# Antibody Fv designs against a VapC family toxin

The target was a type II toxin-antitoxin system VapC family toxin.

Target sequence: MRQVFADTSFYQALLNPADSWHSHAVHFSEQFSETIVTTEQVLTELGALMSRGHWRQVYVDLILELRADPLTRIVPAASEHFSRGFELFTKRPDKYWSITDCISFSIMHQMKIDTALTCDKHFEQAGFQNVLMD

Starting Fv, numbered sequentially along each chain: VH: EVQLVESGGGLVQPGGSLRLSCAASGFTISDYLMHWVRQAPGKGLEWVASIYAGNGATSYADSVKGRFTISADTSKNTAYLQMNSLRAEDTAVYYCARADFSFDSDPNAFDYWGQGTLVTVSS VL: DIQMTQSPSSLSASVGDRVTITCRASQSILPLLAWYQQKPGKAPKLLIYSNSYLQSGVPSRFSGSRSGTDFTLTISSLQPEDFATYYCQQYVSLPFTFGQGTKVEIK

Predicted structure:
Amino acid sequence: MRQVFADTSFYQALLNPADSWHSHAVHFSEQFSETIVTTEQVLTELGALMSRGHWRQVYVDLILELRADPLTRIVPAASEHFSRGFELFTKRPDKYWSITDCISFSIMHQMKIDTALTCDKHFEQAGFQNVLMD
Amino acid sequence: EVQLVESGGGLVQPGGSLRLSCAASGFTISDYLMHWVRQAPGKGLEWVASIYAGNGATSYADSVKGRFTISADTSKNTAYLQMNSLRAEDTAVYYCARADFSFDSDPNAFDYWGQGTLVTVSS
Amino acid sequence: DIQMTQSPSSLSASVGDRVTITCRASQSILPLLAWYQQKPGKAPKLLIYSNSYLQSGVPSRFSGSRSGTDFTLTISSLQPEDFATYYCQQYVSLPFTFGQGTKVEIK
């Protein structure tokens, strides 16, 4: 089964019609028949952005839809994921990769996922194929 | 005070061109997604085009693609709609509206509209 | 594209009546639906955004609710100034689309 990893910027592009990658994110979502993998850390980062006013309810509804979607897999938070991500974070002070990125990269390696839905060039720097900006 | 003022409407022959202006005051247009929405006489609302001047992103309804061009001049705080190859079915009142879809916005729908400018395409 | 099907196309009601207008989306739009009021010769006015949030200055007799992709605008006690045409609009994705409109006439 082919899987692609979605990071925070994919969901931001999907939800914001002013985003440069909005139309790409929408088209991918309409045509996608494979499993989208994301993490509770990605969704936490997204939730921190969507806390004000009506965006809070938009976030709640989005999470409920993602949980109900058979083509979306949400990797639960676990100490192992944080620890592996933190190890990478400390090992690469030469990069601007966030702790969320490093957790994502670690999970992608562990699950053998080589493709990402992202507007963030950090995934390409880490050796993953970007299928949103491609 | 937030205001949007449309101008440039008028009577034009089929195949002709017009340029509509939407002068904004009370906010900076580059912070907003700016829209044109039209309403044919006795009909409903139809979204036409949008621009986000902050990154240059534009979008068009299928009915106007290739004929209309939306643009913005941030130094004049004005959005424009260049309408070419006009057809009778383009006859409508054209409204300018704004929306803010940033995560710190509230509200983020079309919260302010201009009063509209009438475009009549007739021979 | 997301189609917005609005009903009824028109209705008549008396001052004080409870009025409901429905709008169905052809697919999920999250709660990203707005309701507009338009009076003859005027621009549309935003009433409700994100399904249930009242725009500043809008009377509390207006409310929005949702069941899945079915959205409802309710006017709890119709007033003479509520004579207008009402439109729903999805704004989750481009192209933005509007319902066909509902004309509310006061008896």

All structures and outcomes here came from computed predictions of the interface, and no affinity was measured.

## CDR-H3 and the surface around target Trp55

The first mutant combined heavy-chain F101L and F103M, and its predicted affinity decreased sharply. In the starting design, heavy-chain Phe101 rested against target Pro17, while heavy-chain Phe103 lay among target Gln12, Leu49, Met50 and Trp55. With both rings replaced, the model could not place the antibody reliably, so there were no new contacts to read.

Leucine and methionine are still hydrophobic, which suggested that this surface needed the size or flat shape of a ring at one or both positions. The starting design remained the baseline.

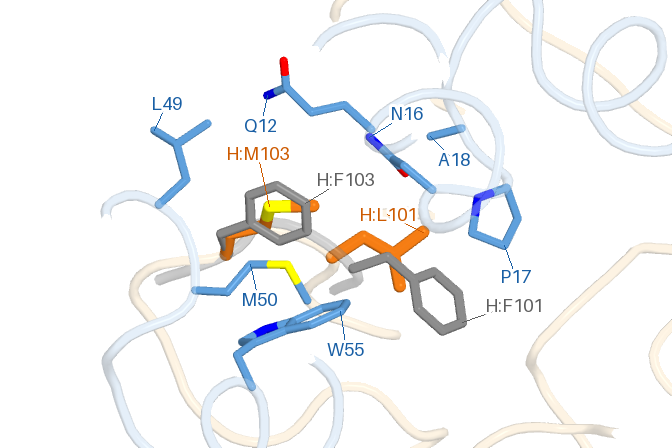
Heavy-chain F103M and F101L with target Gln12, Asn16, Pro17, Ala18, Leu49, Met50 and Trp55, showing old side chains in gray, new ones in orange and target residues in blue. Only one of the repeated predictions is pictured each time, with dashes for its possible hydrogen bonds; the text goes by what most predictions agree on, which may be fewer bonds.

Heavy-chain F103W together with light-chain P31T was predicted to be beneficial. Heavy-chain Trp103 kept the partners of the phenylalanine and also reached target Asn16. Nearby, heavy-chain Phe101 gained a backbone hydrogen bond to target Asn16 and packing against target Trp55, and heavy-chain Ser105 gained a backbone hydrogen bond to that same tryptophan. Light-chain Pro31 had sat against target Val58 and Asp61, whereas threonine only grazed those residues and Gln57. Contacts from heavy-chain Asn108 to target His54 and from light-chain Leu30 to target Leu62 were lost.

The larger indole ring plausibly filled the mostly hydrophobic patch better and settled the loop around it, although neither mutation was tested alone. Both were carried forward into the new baseline.

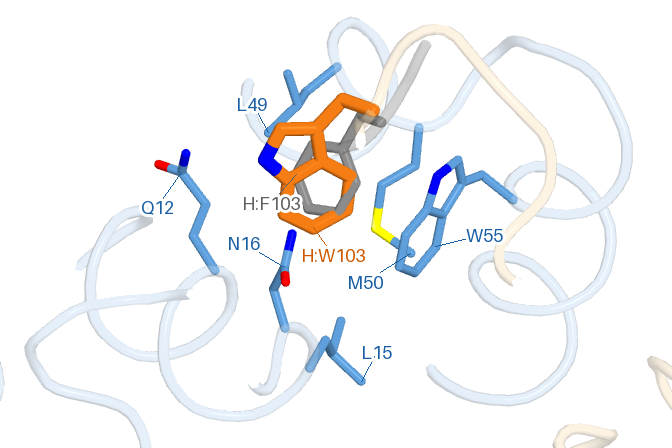
Heavy-chain F103W with target Gln12, Leu15, Asn16, Leu49, Met50 and Trp55.

A mutant carrying heavy-chain S105W and P107F plus light-chain S93A was far less likely to bind, by the model. In the baseline, the backbone of heavy-chain Ser105 bonded to target Trp55, and heavy-chain Pro107 leaned on target His54 and Trp55. Light-chain Ser93 only brushed target His22 and Val26.

No dependable complex emerged for the mutant. The bulky aromatics may have crowded a loop that already ran close to the target, and removing the proline may have loosened its shape. None of these mutations was kept.

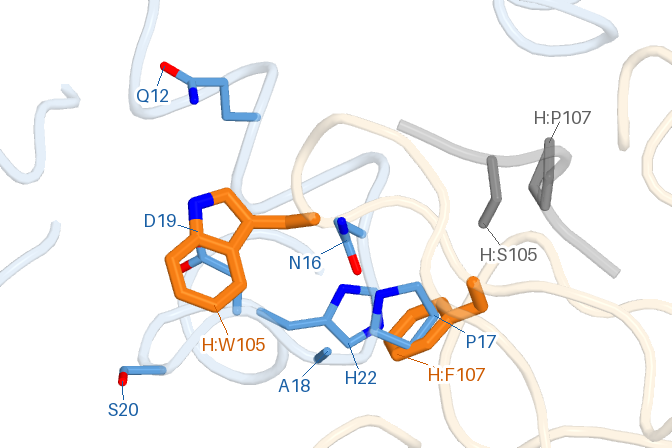
Heavy-chain S105W and P107F, overlaid on the baseline pose, with target Gln12, Asn16, Pro17, Ala18, Asp19, Ser20 and His22.

## Contacts with target His54 and the Asn16 to Ala18 loop

Pairing heavy-chain Y52F with heavy-chain D106G was predicted to be strongly deleterious. Heavy-chain Tyr52 had covered target Ala18, and heavy-chain Asp106 had lain against target His54 while hydrogen bonding to its backbone. The mutant's position on the target was uncertain.

Glycine has no side chain to make that bond and adds flexibility, which offered a plausible explanation. Phenylalanine preserved the ring at position 52, but a cost from losing the hydroxyl could not be excluded. The baseline stayed as it was.

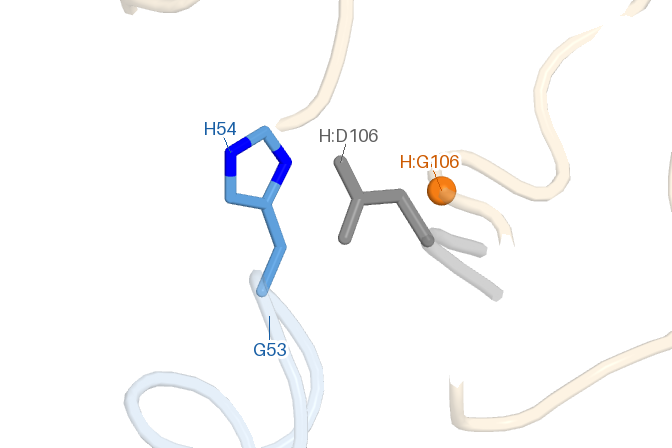
Heavy-chain D106G, overlaid on the baseline pose, with target Gly53 and His54.

With heavy-chain F101N and W103F and light-chain L94F, predicted affinity decreased greatly. The baseline used heavy-chain Phe101 against target Pro17 and Trp55, and heavy-chain Trp103 against the patch around target Leu49 and Met50. Light-chain Leu94 contacted target Pro17 and His22, with a backbone hydrogen bond to the histidine.

The model found no convincing arrangement for this mutant. Phenylalanine at heavy-chain 103 had supported an interface in the starting design, so that reversion alone seemed an unlikely explanation. The small polar asparagine or the bulkier light-chain residue probably contributed. The mutant was set aside.

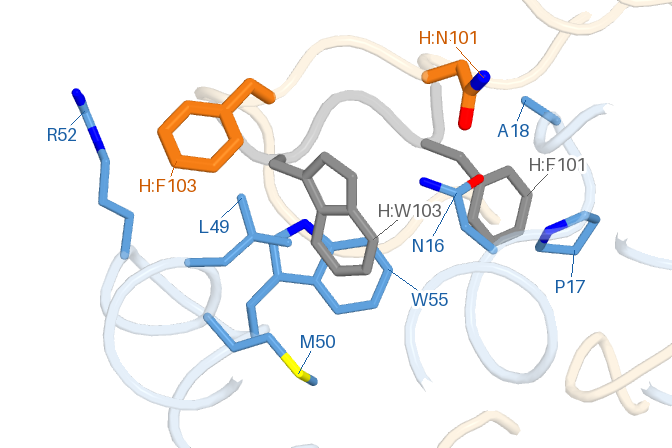
Heavy-chain W103F and F101N, overlaid on the baseline pose, with target Asn16, Pro17, Ala18, Leu49, Met50, Arg52 and Trp55.

Heavy-chain D106N and F110M were together predicted to be neutral. Like the aspartate, heavy-chain Asn106 rested on target His54 and hydrogen bonded to its backbone. This suggested that a short polar side chain mattered more there than a negative charge. Neither phenylalanine nor methionine at heavy-chain 110 made a consistent target contact. The baseline was retained.

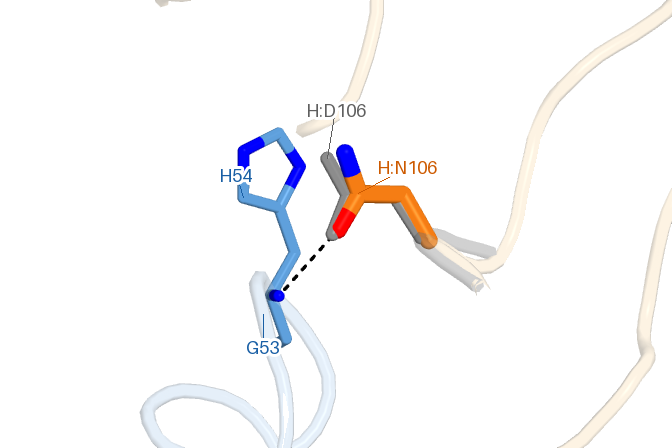
Heavy-chain D106N with target Gly53 and His54.

Introducing heavy-chain F101V and light-chain S50N made the antibody less likely to bind, by the model. Heavy-chain Val101 kept the backbone hydrogen bond to target Asn16, but its side chain met target Ala18 instead of Pro17 and Trp55. Light-chain Asn50 stayed against target His54 without the hydrogen bond that serine had made.

Valine was probably too short to bridge the target's proline and tryptophan rings, and asparagine may have had the wrong geometry for the histidine. Either loss could have explained the result, and neither mutation was kept.

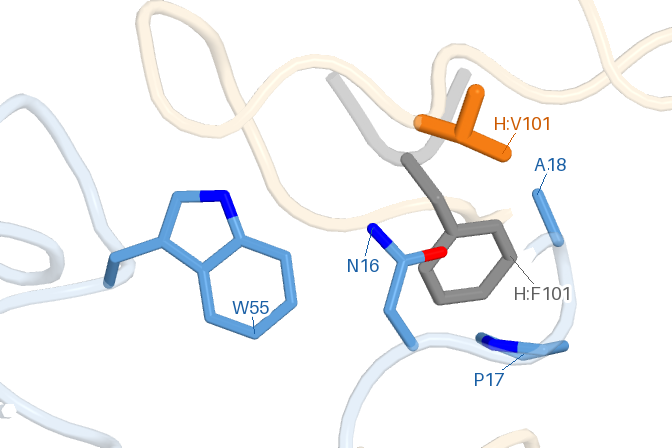
Heavy-chain F101V with target Asn16, Pro17, Ala18 and Trp55.

## The CDR-H3 base and the loop facing target Arg52

For heavy-chain A99S and F110M combined with light-chain I29V, predicted affinity increased. None of these positions held a consistent contact with the target before or after mutation. Elsewhere, heavy-chain Asp104 gained a backbone hydrogen bond to target Arg52.

Direct contacts at the mutated sites did not explain the gain. Heavy-chain 99 and 110 lay near opposite ends of CDR-H3, so a small shift in how the loop was supported was one possibility. F110M had already appeared in a neutral pair, and no single mutation could be credited. All three entered the baseline, joining heavy-chain F103W and light-chain P31T.

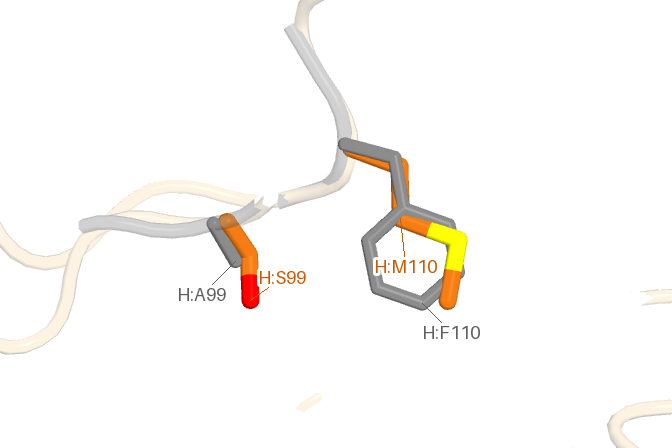
Heavy-chain A99S and F110M, with no target residue near enough to be drawn.

Heavy-chain F101G with heavy-chain P107Q left the antibody much less likely to bind, by the model. The baseline's Phe101 had spanned target Pro17 and Trp55, and its Pro107 had met target His54 and Trp55. The mutant could not be positioned with confidence. Both mutations removed a ring from beside the target's tryptophan, and both probably made the loop more mobile. They were not carried forward.

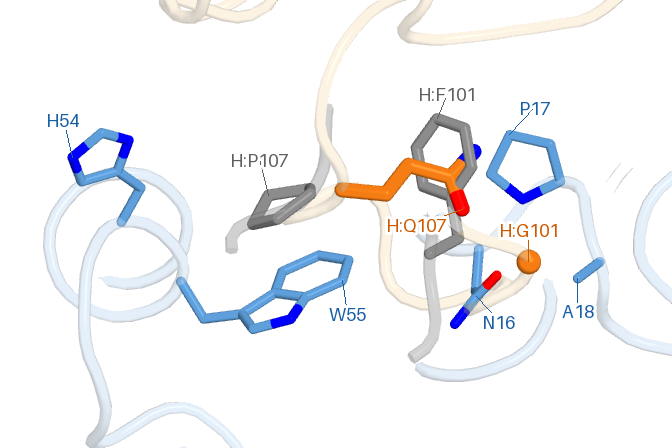
Heavy-chain F101G and P107Q, overlaid on the baseline pose, with target Asn16, Pro17, Ala18, His54 and Trp55.

The combination of heavy-chain D104E and light-chain Y91V was predicted to be deleterious. Heavy-chain Glu104 preserved the backbone hydrogen bond to target Arg52, and light-chain Val91 skimmed target Pro17 just as the tyrosine had. Heavy-chain Asp106 gained a hydrogen bond to target His54, while heavy-chain Ser59 lost one to target Ser23.

These contacts gave no clear explanation. The large tyrosine may have supported neighboring antibody loops, but that remained conjecture. The baseline did not change.

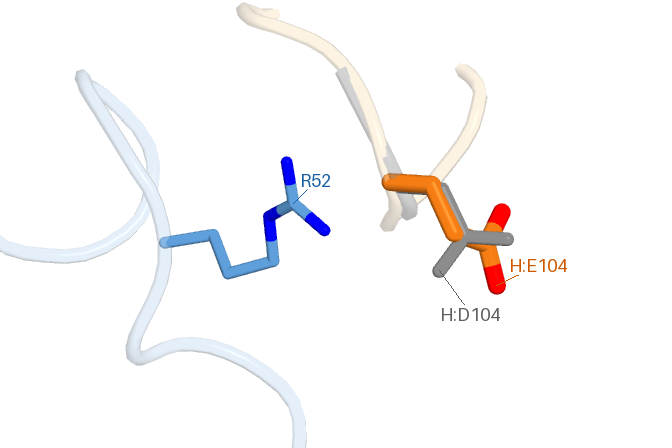
Heavy-chain D104E with target Arg52.

## The light-chain rim and the residues around target Pro17

Heavy-chain W103L, introduced with light-chain Y53M and V92W, brought a large decrease in predicted affinity. Heavy-chain Trp103 had contacted target Gln12, Asn16, Leu49, Met50 and Trp55. Light-chain Tyr53 had lain against target His54, and light-chain Val92 had lightly touched target Leu14, Leu15, Pro17 and His22.

The mutant yielded no trustworthy binding geometry. Like methionine earlier, leucine may have been a poor substitute for an aromatic at heavy-chain 103. Losing the tyrosine ring or forcing tryptophan into a valine's space could also have contributed. The baseline was kept.

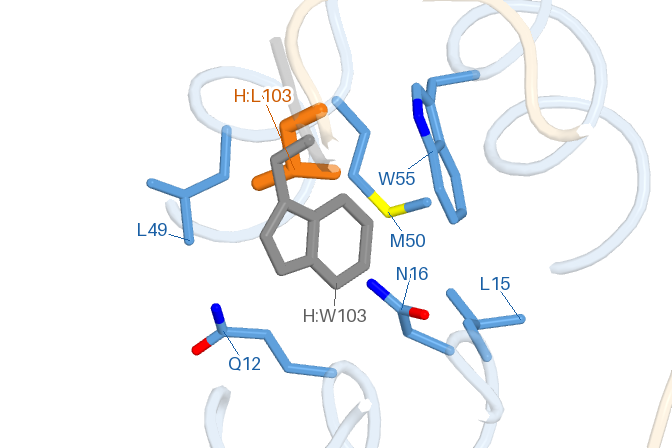
Heavy-chain W103L with target Gln12, Leu15, Asn16, Leu49, Met50 and Trp55.

A mutant with heavy-chain L33K and Y52F and light-chain F96T was predicted to be severely deleterious. The original side chains had formed a largely nonpolar cradle, with heavy-chain Leu33 on target Pro17 and Ala18, heavy-chain Tyr52 on target Ala18, and light-chain Phe96 on target Pro17.

After mutation, the model no longer settled on a complex. Proline and alanine offer no charge to compensate a buried lysine, and threonine covers less surface than phenylalanine, so the cradle was plausibly disrupted. Y52F had appeared in two large losses, but never alone. None of the mutations was adopted.

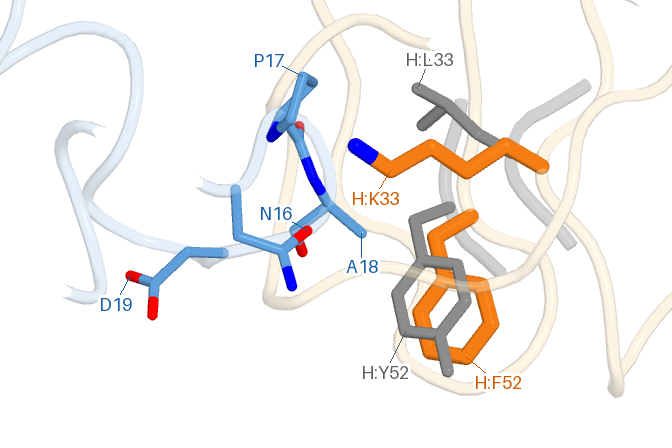
Heavy-chain L33K and Y52F, overlaid on the baseline pose, with target Asn16, Pro17, Ala18 and Asp19.

Light-chain T31S and V92I left predicted affinity essentially unchanged. Light-chain Ser31 formed a hydrogen bond to target Asp61, which threonine had only grazed, and light-chain Ile92 made the same faint contacts as valine. Light-chain Leu30 regained its contact with target Leu62, and light-chain Arg66 recovered a salt bridge to target Glu65. However, the backbone bond from heavy-chain Asp104 to target Arg52 disappeared.

The changes may have offset each other, or the added polar contacts may have been worth little in competition with water. The baseline stood.

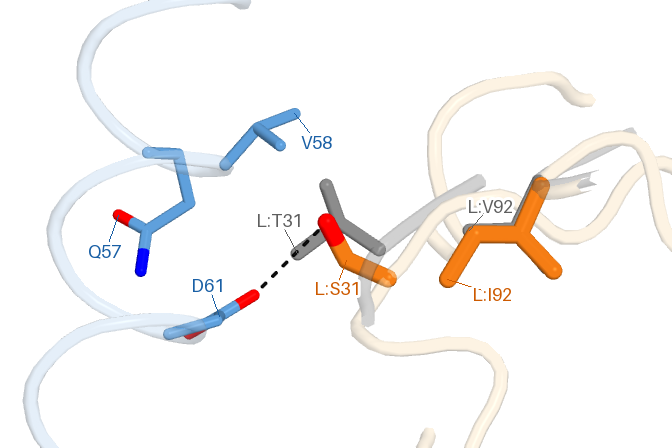
Light-chain V92I and T31S with target Gln57, Val58 and Asp61.

With heavy-chain L33A and D104E, the antibody was far less likely to bind, by the model. Heavy-chain Leu33 had covered target Pro17 and Ala18, and the backbone of heavy-chain Asp104 had bonded to target Arg52. The mutant's placement was too uncertain to interpret.

D104E had preserved both the complex and that bond in an earlier, less damaging pair. Suspicion therefore fell mainly on L33A, which would leave a gap over the target's proline, although D104E may have added to the cost. Neither mutation was kept.

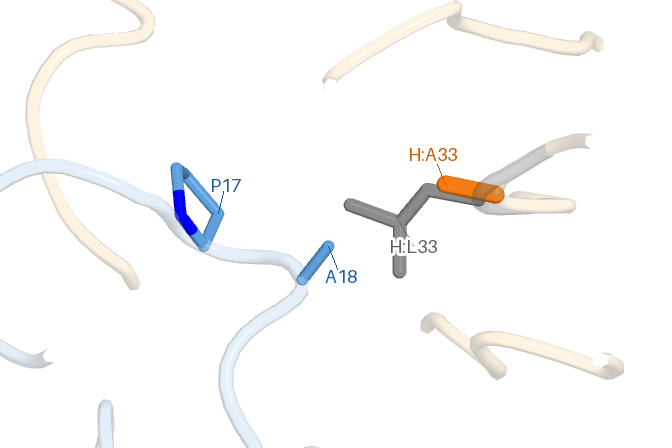
Heavy-chain L33A with target Pro17 and Ala18.

## The interface as a whole

The best design carried heavy-chain A99S, F103W and F110M with light-chain I29V and P31T. By the model, it was far more likely to bind than the starting design, and its interface was predicted with confidence.

Final sequence: VH: EVQLVESGGGLVQPGGSLRLSCAASGFTISDYLMHWVRQAPGKGLEWVASIYAGNGATSYADSVKGRFTISADTSKNTAYLQMNSLRAEDTAVYYCARSDFSWDSDPNAMDYWGQGTLVTVSS VL: DIQMTQSPSSLSASVGDRVTITCRASQSVLTLLAWYQQKPGKAPKLLIYSNSYLQSGVPSRFSGSRSGTDFTLTISSLQPEDFATYYCQQYVSLPFTFGQGTKVEIK

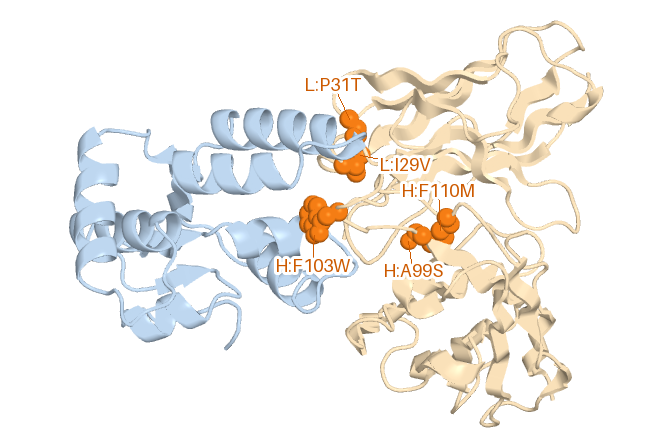
The whole final complex, with the target in pale blue, the antibody in pale orange and side chains that differ from the start as orange spheres.

The predictions favored a CDR-H3 that set rings against the surface around target Trp55. That meant phenylalanine at heavy-chain 101, an aromatic at 103, preferably tryptophan, and proline at 107. Either aspartate or asparagine at heavy-chain 106 supplied the hydrogen bond to the backbone of target His54, whose other partners included light-chain Tyr49, Ser50 and Tyr53.

Around target Pro17 and Ala18, the predictions favored keeping the hydrophobic cover of heavy-chain Leu33 and Tyr52 and light-chain Leu94 and Phe96. Light-chain Ser28 and Arg66 provided polar partners for target Glu65 and Asp61, and conservative mutations at light-chain 31 and 92 were tolerated.

Because every mutant combined mutations, these preferences remained inferences. With that limit, the predictions argued against shrinking heavy-chain 101, removing the aromatic at 103, shortening or charging heavy-chain 33, and placing glycine or extra bulk in the stretch from heavy-chain 105 to 107.